The target is a Fur family transcriptional regulator from a Rhodospirillaceae bacterium: MPCKDHEGCITTALEVADRICSEKQLKFTKLRKDILRMIWEEHVPQKAYDLLDKLQTTNHSAKPATVYRTLDFLLKNGFIHKVSSLNAFVGCSDPSNHEECYFLICDSCNEISEYCDPAISSAIRTITDKNQFMVLSTTLEIAGKCNECAQVLD

The starting design is a 64-residue minibinder: MKTRAELKRERDELAEELNELRKKSGNPEAFEELQAEFMMGRKAGGDPLSPEEVRRRIKEILAQ

Computed backbone of the complex, before any changes:
């Protein structure tokens, strides 16, 4: 679901990440906060080079490897999702249920909707349990057209 | 034999080189795609690019 109160969602995402990092004894550094904030500030998925360019406007010495390592940290801890089909990142609305979130991607405007639905998660788990398959990650991206784009002929 | 630290330095230096090429290029889109593939993996989930493959791709882009 899209965030309805953008500033509130950013604040909440940062507070949740800070709390989770404290509980896991992980360092939630200024750089990690800054990148997570930048990902949440935009309404479209953010690519690593866009984040680097934005970071370098305030910190000329920021390096690509540092951004890459920060994105790995944020992914590993469930604070962001990688949208594999776009090779880009979005904020995760529910880090506690990070693996239950799926995406609808408009192939015309690239707008993305995040859905975290237990019914879908349960169906996937039923299949993987029957096959005794140990799940390391799940990616479900559904390409189509949003309502606005679907009303455009051809 | 390269150590773990030497491999990390090689990747970090290549990432910096690629970013500089992207910023200076008259055709940045080709470097942007390569940078994304090197830093974050391919869109379709294939194997990560090796430094050797990235360097080959850089030569191809510069030859255009």
């Amino acid at each position: 679901m899209p965030c309805k109160d953008h500033e509130g969602c950013i604040t909440t995402a940062l507070e949740v990440a800070d709390r989770i990092c404290s509980e896991k004894q992980l360092k939630f550094t200024k750089l990690r906060k800054d990148i997570l904030r930048m990902i949440w500030e935009e309404h479209v998925p953010q690519k690593a080079y866009d984040l680097l360019d934005k970071l370098q406007t305030t910190n000329h010495s920021a390096k690509p490897a540092t951004v890459y390592r920060t994105l790995d940290f944020l992914l590993k801890n469930g604070f962001i999702h990688k949208v594999s089909s776009l090779n880009a990142f979005v904020g995760c609305s529910d880090p506690s249920n990070h693996e239950e979130c799926y995406f609808l991607i408009c192939d015309s405007c690239n707008e993305i909707s995040e859905y975290c639905d237990p019914a879908i998660s349960s169906a996937i788990r039923t299949i993987t349990d029957k096959n005794q398959f140990m799940v390391l990650s799940t990616t479900l991206e559904i390409a189509g057209k949003c309502n606005e784009c679907a009303q455009v002929l051809d | 034999m390269k150590t773990r630290a030497e491999l990390k330095r090689e990747r970090d230096e290549l990432a910096e080189e690629l970013n500089e090429l992207r910023k200076k290029s008259g055709n940045p889109e080709a470097f942007e795609e390569l940078q994304a593939e090197f830093m974050m993996g391919r869109k379709a989930g294939g194997d990560p690019l090796s430094p050797e493959e990235v360097r080959r791709r850089i030569k191809e882009i510069l030859a255009q």

The site centers on two helical stretches of the target, one bearing Tyr49 and Asp53, the other Pro64, Ala65, Tyr68, Arg69 and Asp72. Strands beside them supply Lys82, Asn87 and Phe89. The binder meets this surface with its first and second helices. All structures and outcomes here come from computer modelling, and none has been measured in an experiment.

The first variant changes the binder's Lys8 to Leu, Arg22 to Glu and Met40 to Ile. Lys8 lies against the target's like-charged Arg69, Arg22 touches Tyr49 and forms a salt bridge with Asp53, and Met40 meets Tyr68, Phe89 and Lys82. Predicted affinity is much lower, and the model finds no reliable placement for the binder. Glu22 would face Asp53 with the same charge, a plausible cause, though any of the mutations could contribute.

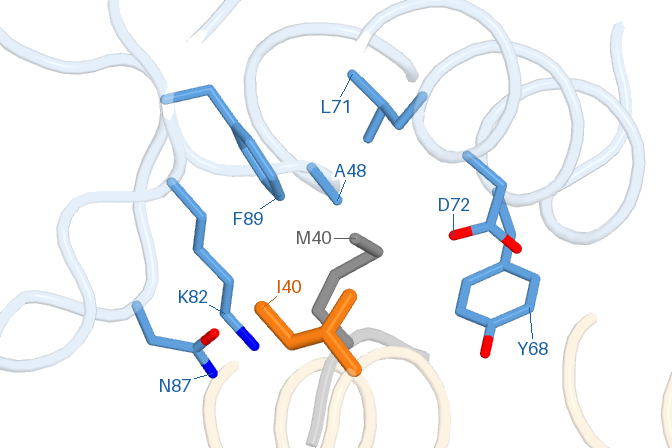
Met40 to Ile, overlaid on the starting pose near target Tyr68, Lys82 and Phe89, with the old side chain gray, the new one orange and target residues blue. In every panel, a dashed line is a polar contact in that particular model; the text follows the consensus of the predictions, so the two can differ.

Met39 to Arg replaces a second-helix side chain that rests on the target's Tyr68. Predicted affinity is essentially unchanged, so the starting design remains the working design. The binder sits differently, with Arg39 touching Tyr68, making a backbone hydrogen bond with it and pairing with Asp72. An added salt bridge evidently need not bring a net gain.

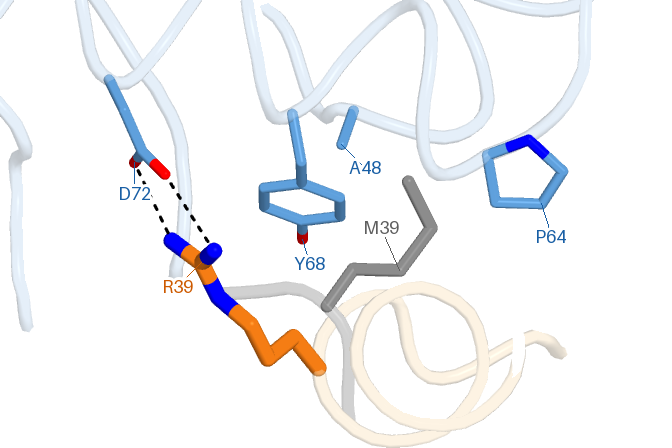
Met39 to Arg, with target Tyr68 and Asp72.

On the first helix, Lys23 to Gln alters a residue that only grazes the target's Gln56. The modelled interface holds level, and the mutation is set aside. Gln23 hydrogen-bonds to Asp53, but an exposed bond of this kind may do little more than replace one to water.

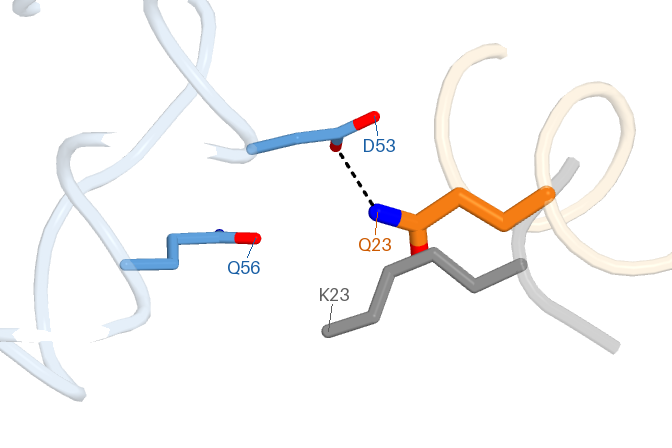
Lys23 to Gln, with target Asp53 and Gln56.

The next variant pairs Asn19 to Asp with Ala36 to Gln. Asn19 lies against the target's Pro64, while Ala36 scarcely reaches Asn87. The pair is predicted to strengthen binding and enters the working design. Asp19 keeps the proline contact, and Gln36 lies along Tyr68 and hydrogen-bonds to Lys82 and Asn87. The binder's Glu32 also gains a hydrogen bond to Tyr68. Glutamine's reach is an attractive explanation, although this variant does not separate the two mutations.

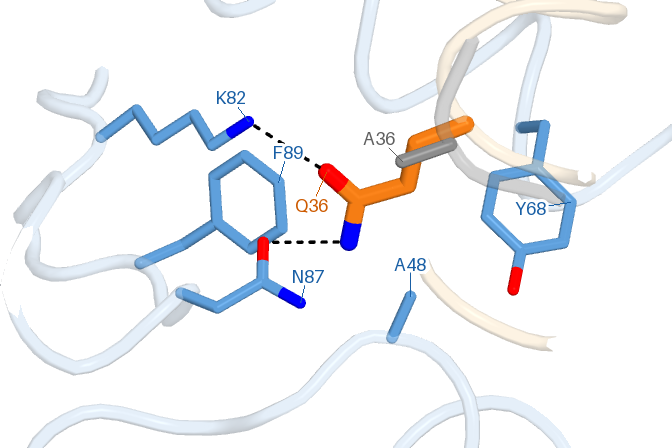
Ala36 to Gln, overlaid on the new pose, with target Tyr68, Lys82 and Asn87.

Pro28 to Ala, Glu29 to Asp and Met39 to Leu come together on the second helix. The first two positions have no lasting contact with the target, and Met39 now touches Ala65 and Tyr68. Predicted affinity is higher, and all three are carried forward. Leu39 keeps the same partners while Ala28 and Asp29 stay clear of the interface, so the contacts do not explain the gain.

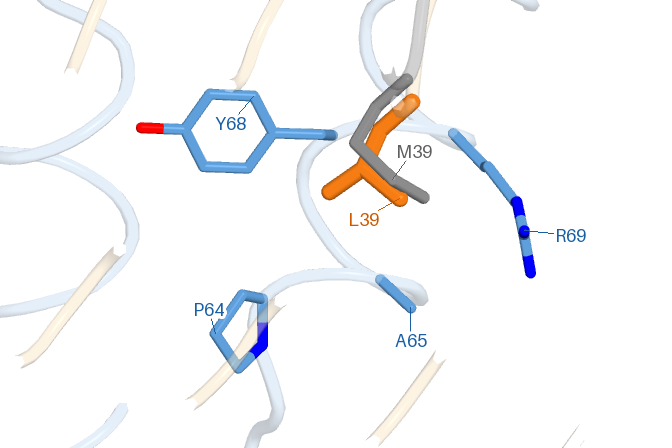
Met39 to Leu, with target Ala65, Tyr68 and Arg69.

Met40 to His changes a binder residue now nestled among the target's Tyr68, Leu71, Asp72 and Phe89. By the model, this variant is far less likely to bind, and it has no dependable pose. The largely nonpolar hollow probably suits a flexible, oily chain better than a rigid, polar ring.

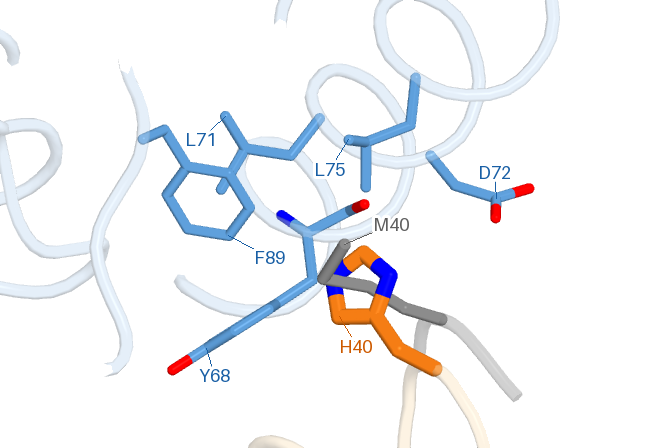
Met40 to His, with target Tyr68, Leu71, Asp72 and Phe89.

Another variant combines Glu16 to Asp, Glu32 to Ala and Leu39 to Lys. Glu16 touches the target's Pro64, Glu32 contacts Tyr49 and hydrogen-bonds to Tyr68, and Leu39 covers Ala65 and Tyr68. The modelled interface deteriorates severely, leaving the binder's position uncertain. Alanine cannot make the bond to Tyr68, and Lys39 would bring positive charge near Arg69. Arginine was tolerated at 39 in a different pose, however, so charge alone is an incomplete explanation.

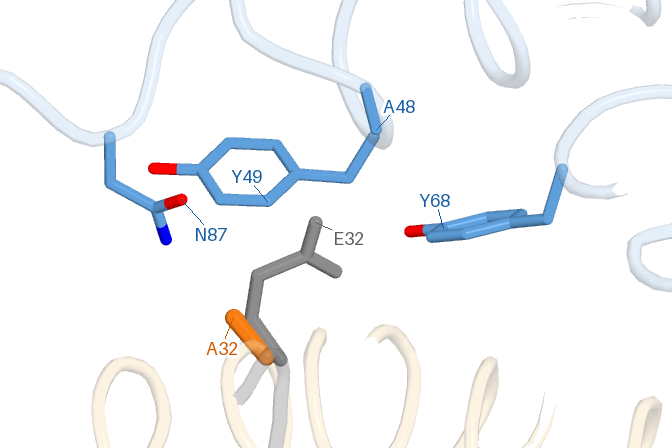
Glu32 to Ala, overlaid on the earlier pose, with target Tyr49 and Tyr68.

Asp12 to Val, Arg22 to Met and Leu39 to Phe replace the binder's salt-bridge partners for Arg69 and Asp53, along with the leucine over Ala65 and Tyr68. Together they are predicted to weaken binding greatly, and no convincing complex emerges. Losing both charge pairs may be responsible, or the phenyl ring may crowd the target helix.

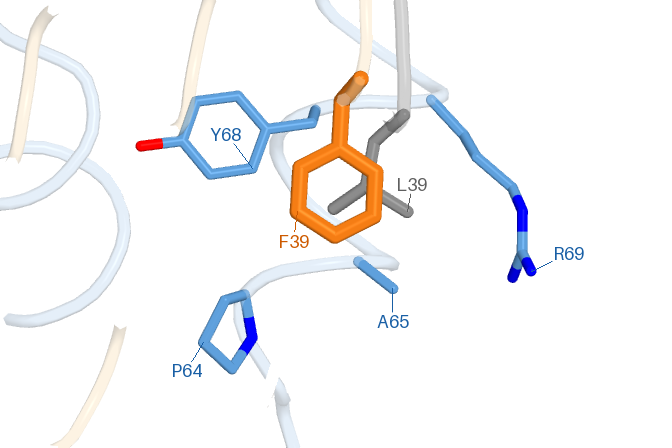
Leu39 to Phe, with target Ala65, Tyr68 and Arg69.

Gln35 to Met concerns a second-helix residue lying against the target's Tyr68. Predicted affinity is much higher, and Met35 joins the working design. It touches the same tyrosine, probably offering the ring a better nonpolar partner than an amide of similar length. Elsewhere, the binder's Ala15 settles against Ala65, and Leu39 gains a backbone hydrogen bond with Arg69. The salt bridge from Asp12 to Arg69 disappears, which suggests it is dispensable.

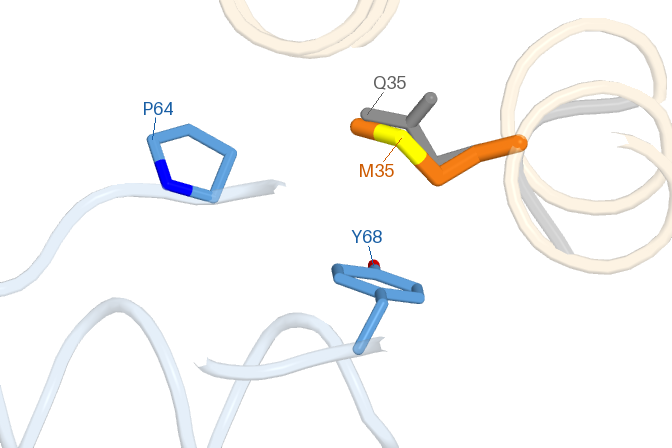
Gln35 to Met, with target Pro64 and Tyr68.

Glu32 to Arg reverses the charge of the binder residue that touches both Tyr49 and Tyr68 and hydrogen-bonds to the latter. The model rates this variant much less likely to bind, and Glu32 stays. The binder shifts, and Arg32 retains only Tyr49. The carboxylate probably helps fix the pose by accepting a bond from the Tyr68 hydroxyl, which arginine cannot do.

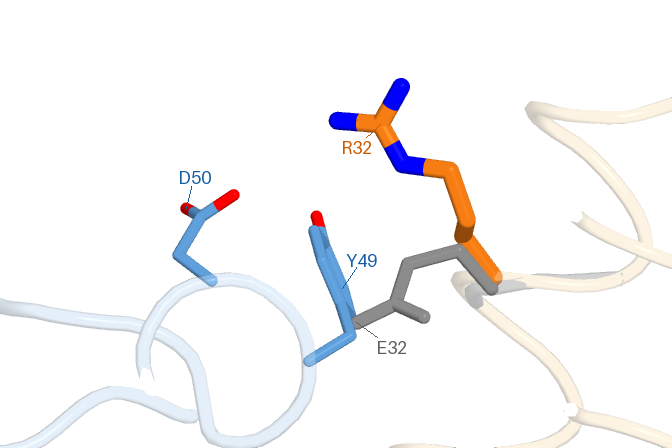
Glu32 to Arg, overlaid on the new pose, with target Tyr49 and Asp50.

Ala15 to Gly, Gln36 to Asn and Leu39 to Tyr span both binder helices. Ala15 touches the target's Ala65, Gln36 bonds to Lys82 and Asn87, and Leu39 meets Ala65, Tyr68 and Arg69. Predicted affinity is far lower. Gly15 only brushes Pro64, Asn36 bonds to Tyr68 in place of the strand residues, and Tyr39 exchanges Arg69 for Pro64. Glu32 also loses its bond to Tyr68. The fit seems disturbed in several places, and no one mutation can be singled out.

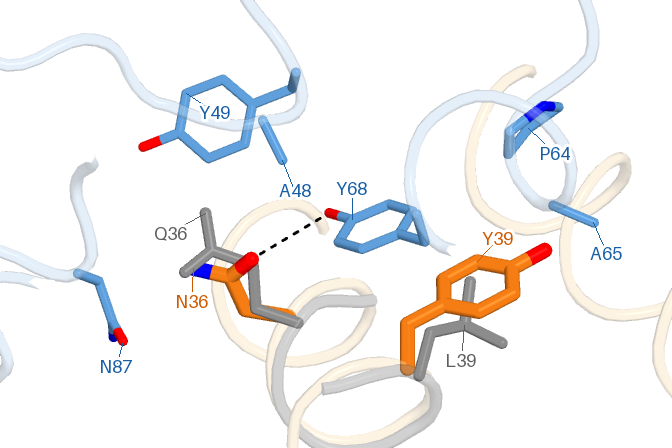
Leu39 to Tyr and Gln36 to Asn, overlaid on the new pose, with target Pro64, Ala65, Tyr68 and Asn87.

Arg22 to Ile, on its own, replaces the first-helix residue that leans on the target's Tyr49 and pairs with Asp53. The modelled interface deteriorates sharply. Ile22 still touches Tyr49, but the salt bridge is gone, as are the binder's contacts from Ala15 to Ala65 and Glu16 to Pro64. The charge pair likely anchors this helix, consistent with the earlier variants carrying Glu or Met here.

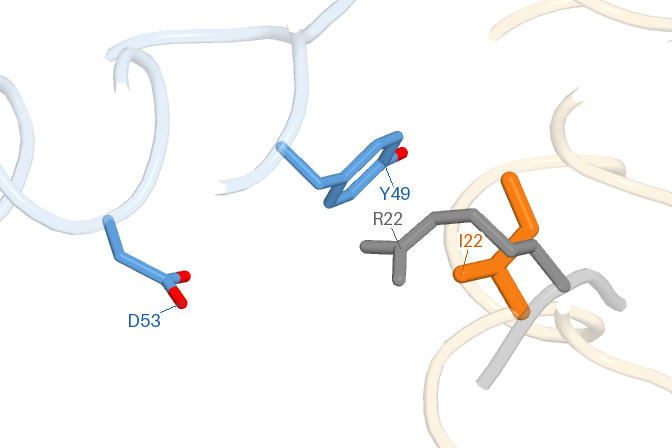
Arg22 to Ile, with target Tyr49 and Asp53.

Ala15 to Val enlarges the binder side chain facing the target's Ala65. The mutation is predicted to weaken binding considerably. Despite its size, Val15 makes no persistent contact, and Glu16 and Glu32 lose touch with Pro64 and Tyr68, respectively. The helices may approach too closely here to accommodate a branched side chain.

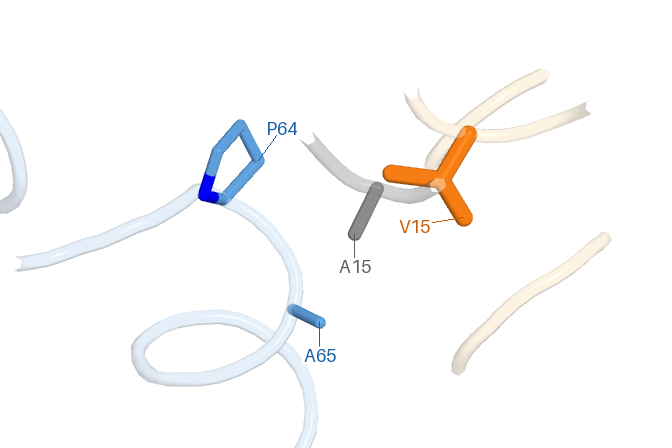
Ala15 to Val, with target Pro64 and Ala65.

Glu16 to Arg, Arg22 to Tyr and Gln36 to His alter the binder's contact with Pro64, its salt bridge to Asp53 and its hydrogen bonds to Lys82 and Asn87. Binding becomes far less likely by the model, which cannot place the binder with confidence. The missing charge at 22 could be enough, though the other mutations may add to the loss.

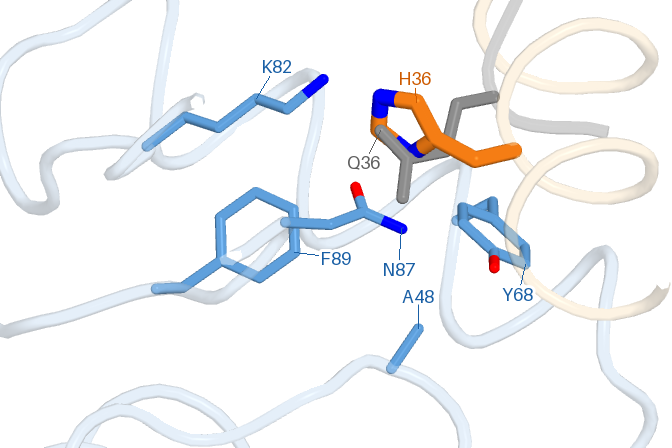
Gln36 to His, with target Tyr68, Lys82 and Asn87.

Glu32 to Val and Met40 to Phe change the binder residue spanning Tyr49 and Tyr68 and the one in the hollow by Leu71 and Phe89. Predicted affinity is much lower, with no trustworthy pose. Valine cannot accept the Tyr68 hydrogen bond, and phenylalanine, like histidine, may be too rigid for the hollow.

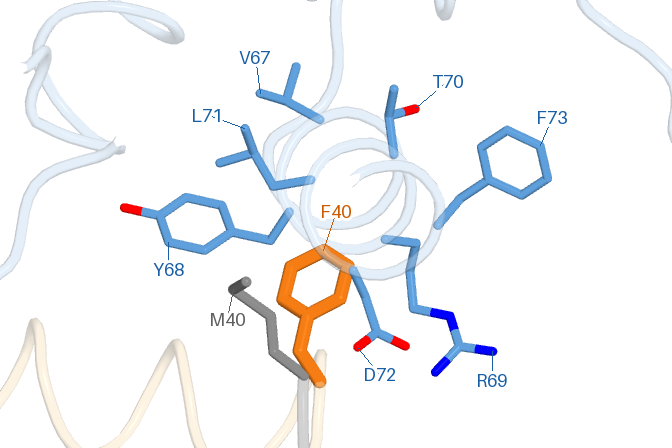
Met40 to Phe, overlaid on the earlier pose, with target Tyr68, Leu71 and Asp72.

Gln36 to Asn, now alone, removes one methylene from the binder side chain that runs past Tyr68 to Lys82 and Asn87. The modelled interface is far poorer. Asn36 makes only glancing contact with Asn87, the binder shifts, and Glu32 loses Tyr68. Since the amide is the same, length is probably what matters.

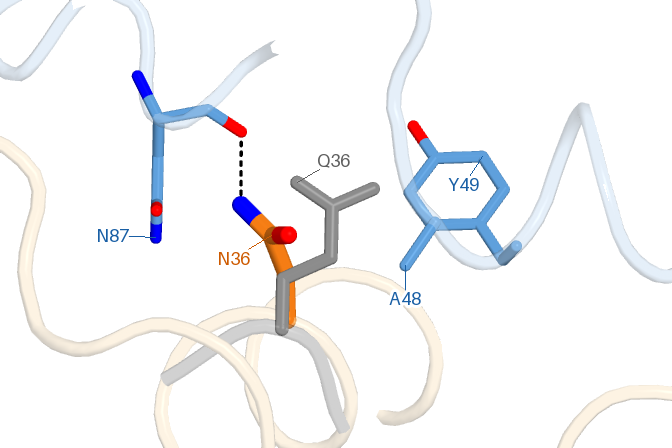
Gln36 to Asn, overlaid on the new pose, with target Tyr49 and Asn87.

Met35 to Val puts a short, branched side chain where the binder's methionine lies against Tyr68. This is predicted to weaken binding greatly, and Met35 is retained. Val35 still touches the ring, but Leu39 loses its backbone bond with Arg69, and the return of the Asp12 salt bridge does not compensate. Given that glutamine also fares worse, this position seems to need both length and nonpolar character.

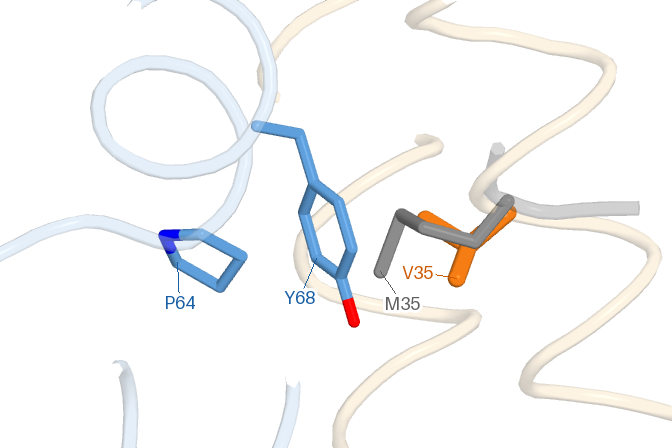
Met35 to Val, with target Pro64 and Tyr68.

The best design overall carries Asn19 to Asp, Pro28 to Ala, Glu29 to Asp, Gln35 to Met, Ala36 to Gln and Met39 to Leu. Its interface is modelled with confidence, and its predicted affinity is much higher than the starting design's.

Its sequence is: MKTRAELKRERDELAEELDELRKKSGNADAFEELMQEFLMGRKAGGDPLSPEEVRRRIKEILAQ

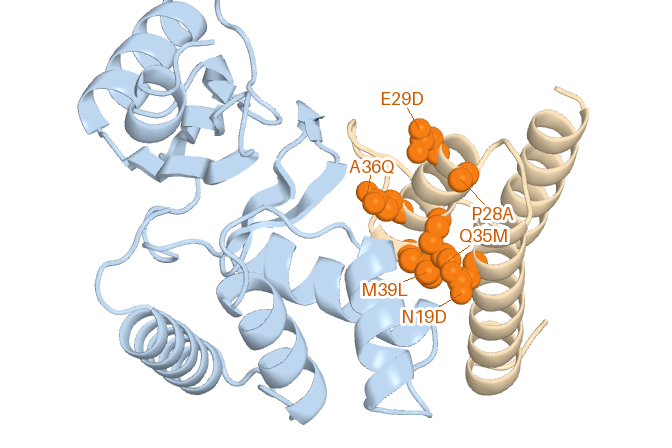
The final complex, with the target pale blue, the binder pale orange and side chains that differ from the start as orange spheres.

Against this target, the predictions favor a binder whose second helix surrounds Tyr68. Glu32 accepts the tyrosine's hydrogen bond, Met35 offers it a long nonpolar chain, Gln36 reaches past it to Lys82 and Asn87, and flexible Met40 fits beside Leu71 and Phe89. Leucine serves at 39, though its own contribution is unresolved. On the first helix, the predictions favor a small Ala15 opposite the target's Ala65 and a positive Arg22 paired with Asp53. They disfavor shortening 35 or 36, reversing the charge at 32, removing it at 22, branching at 15 and placing histidine at 40. Extra polar contacts from Gln23 or Arg39 bring no predicted benefit.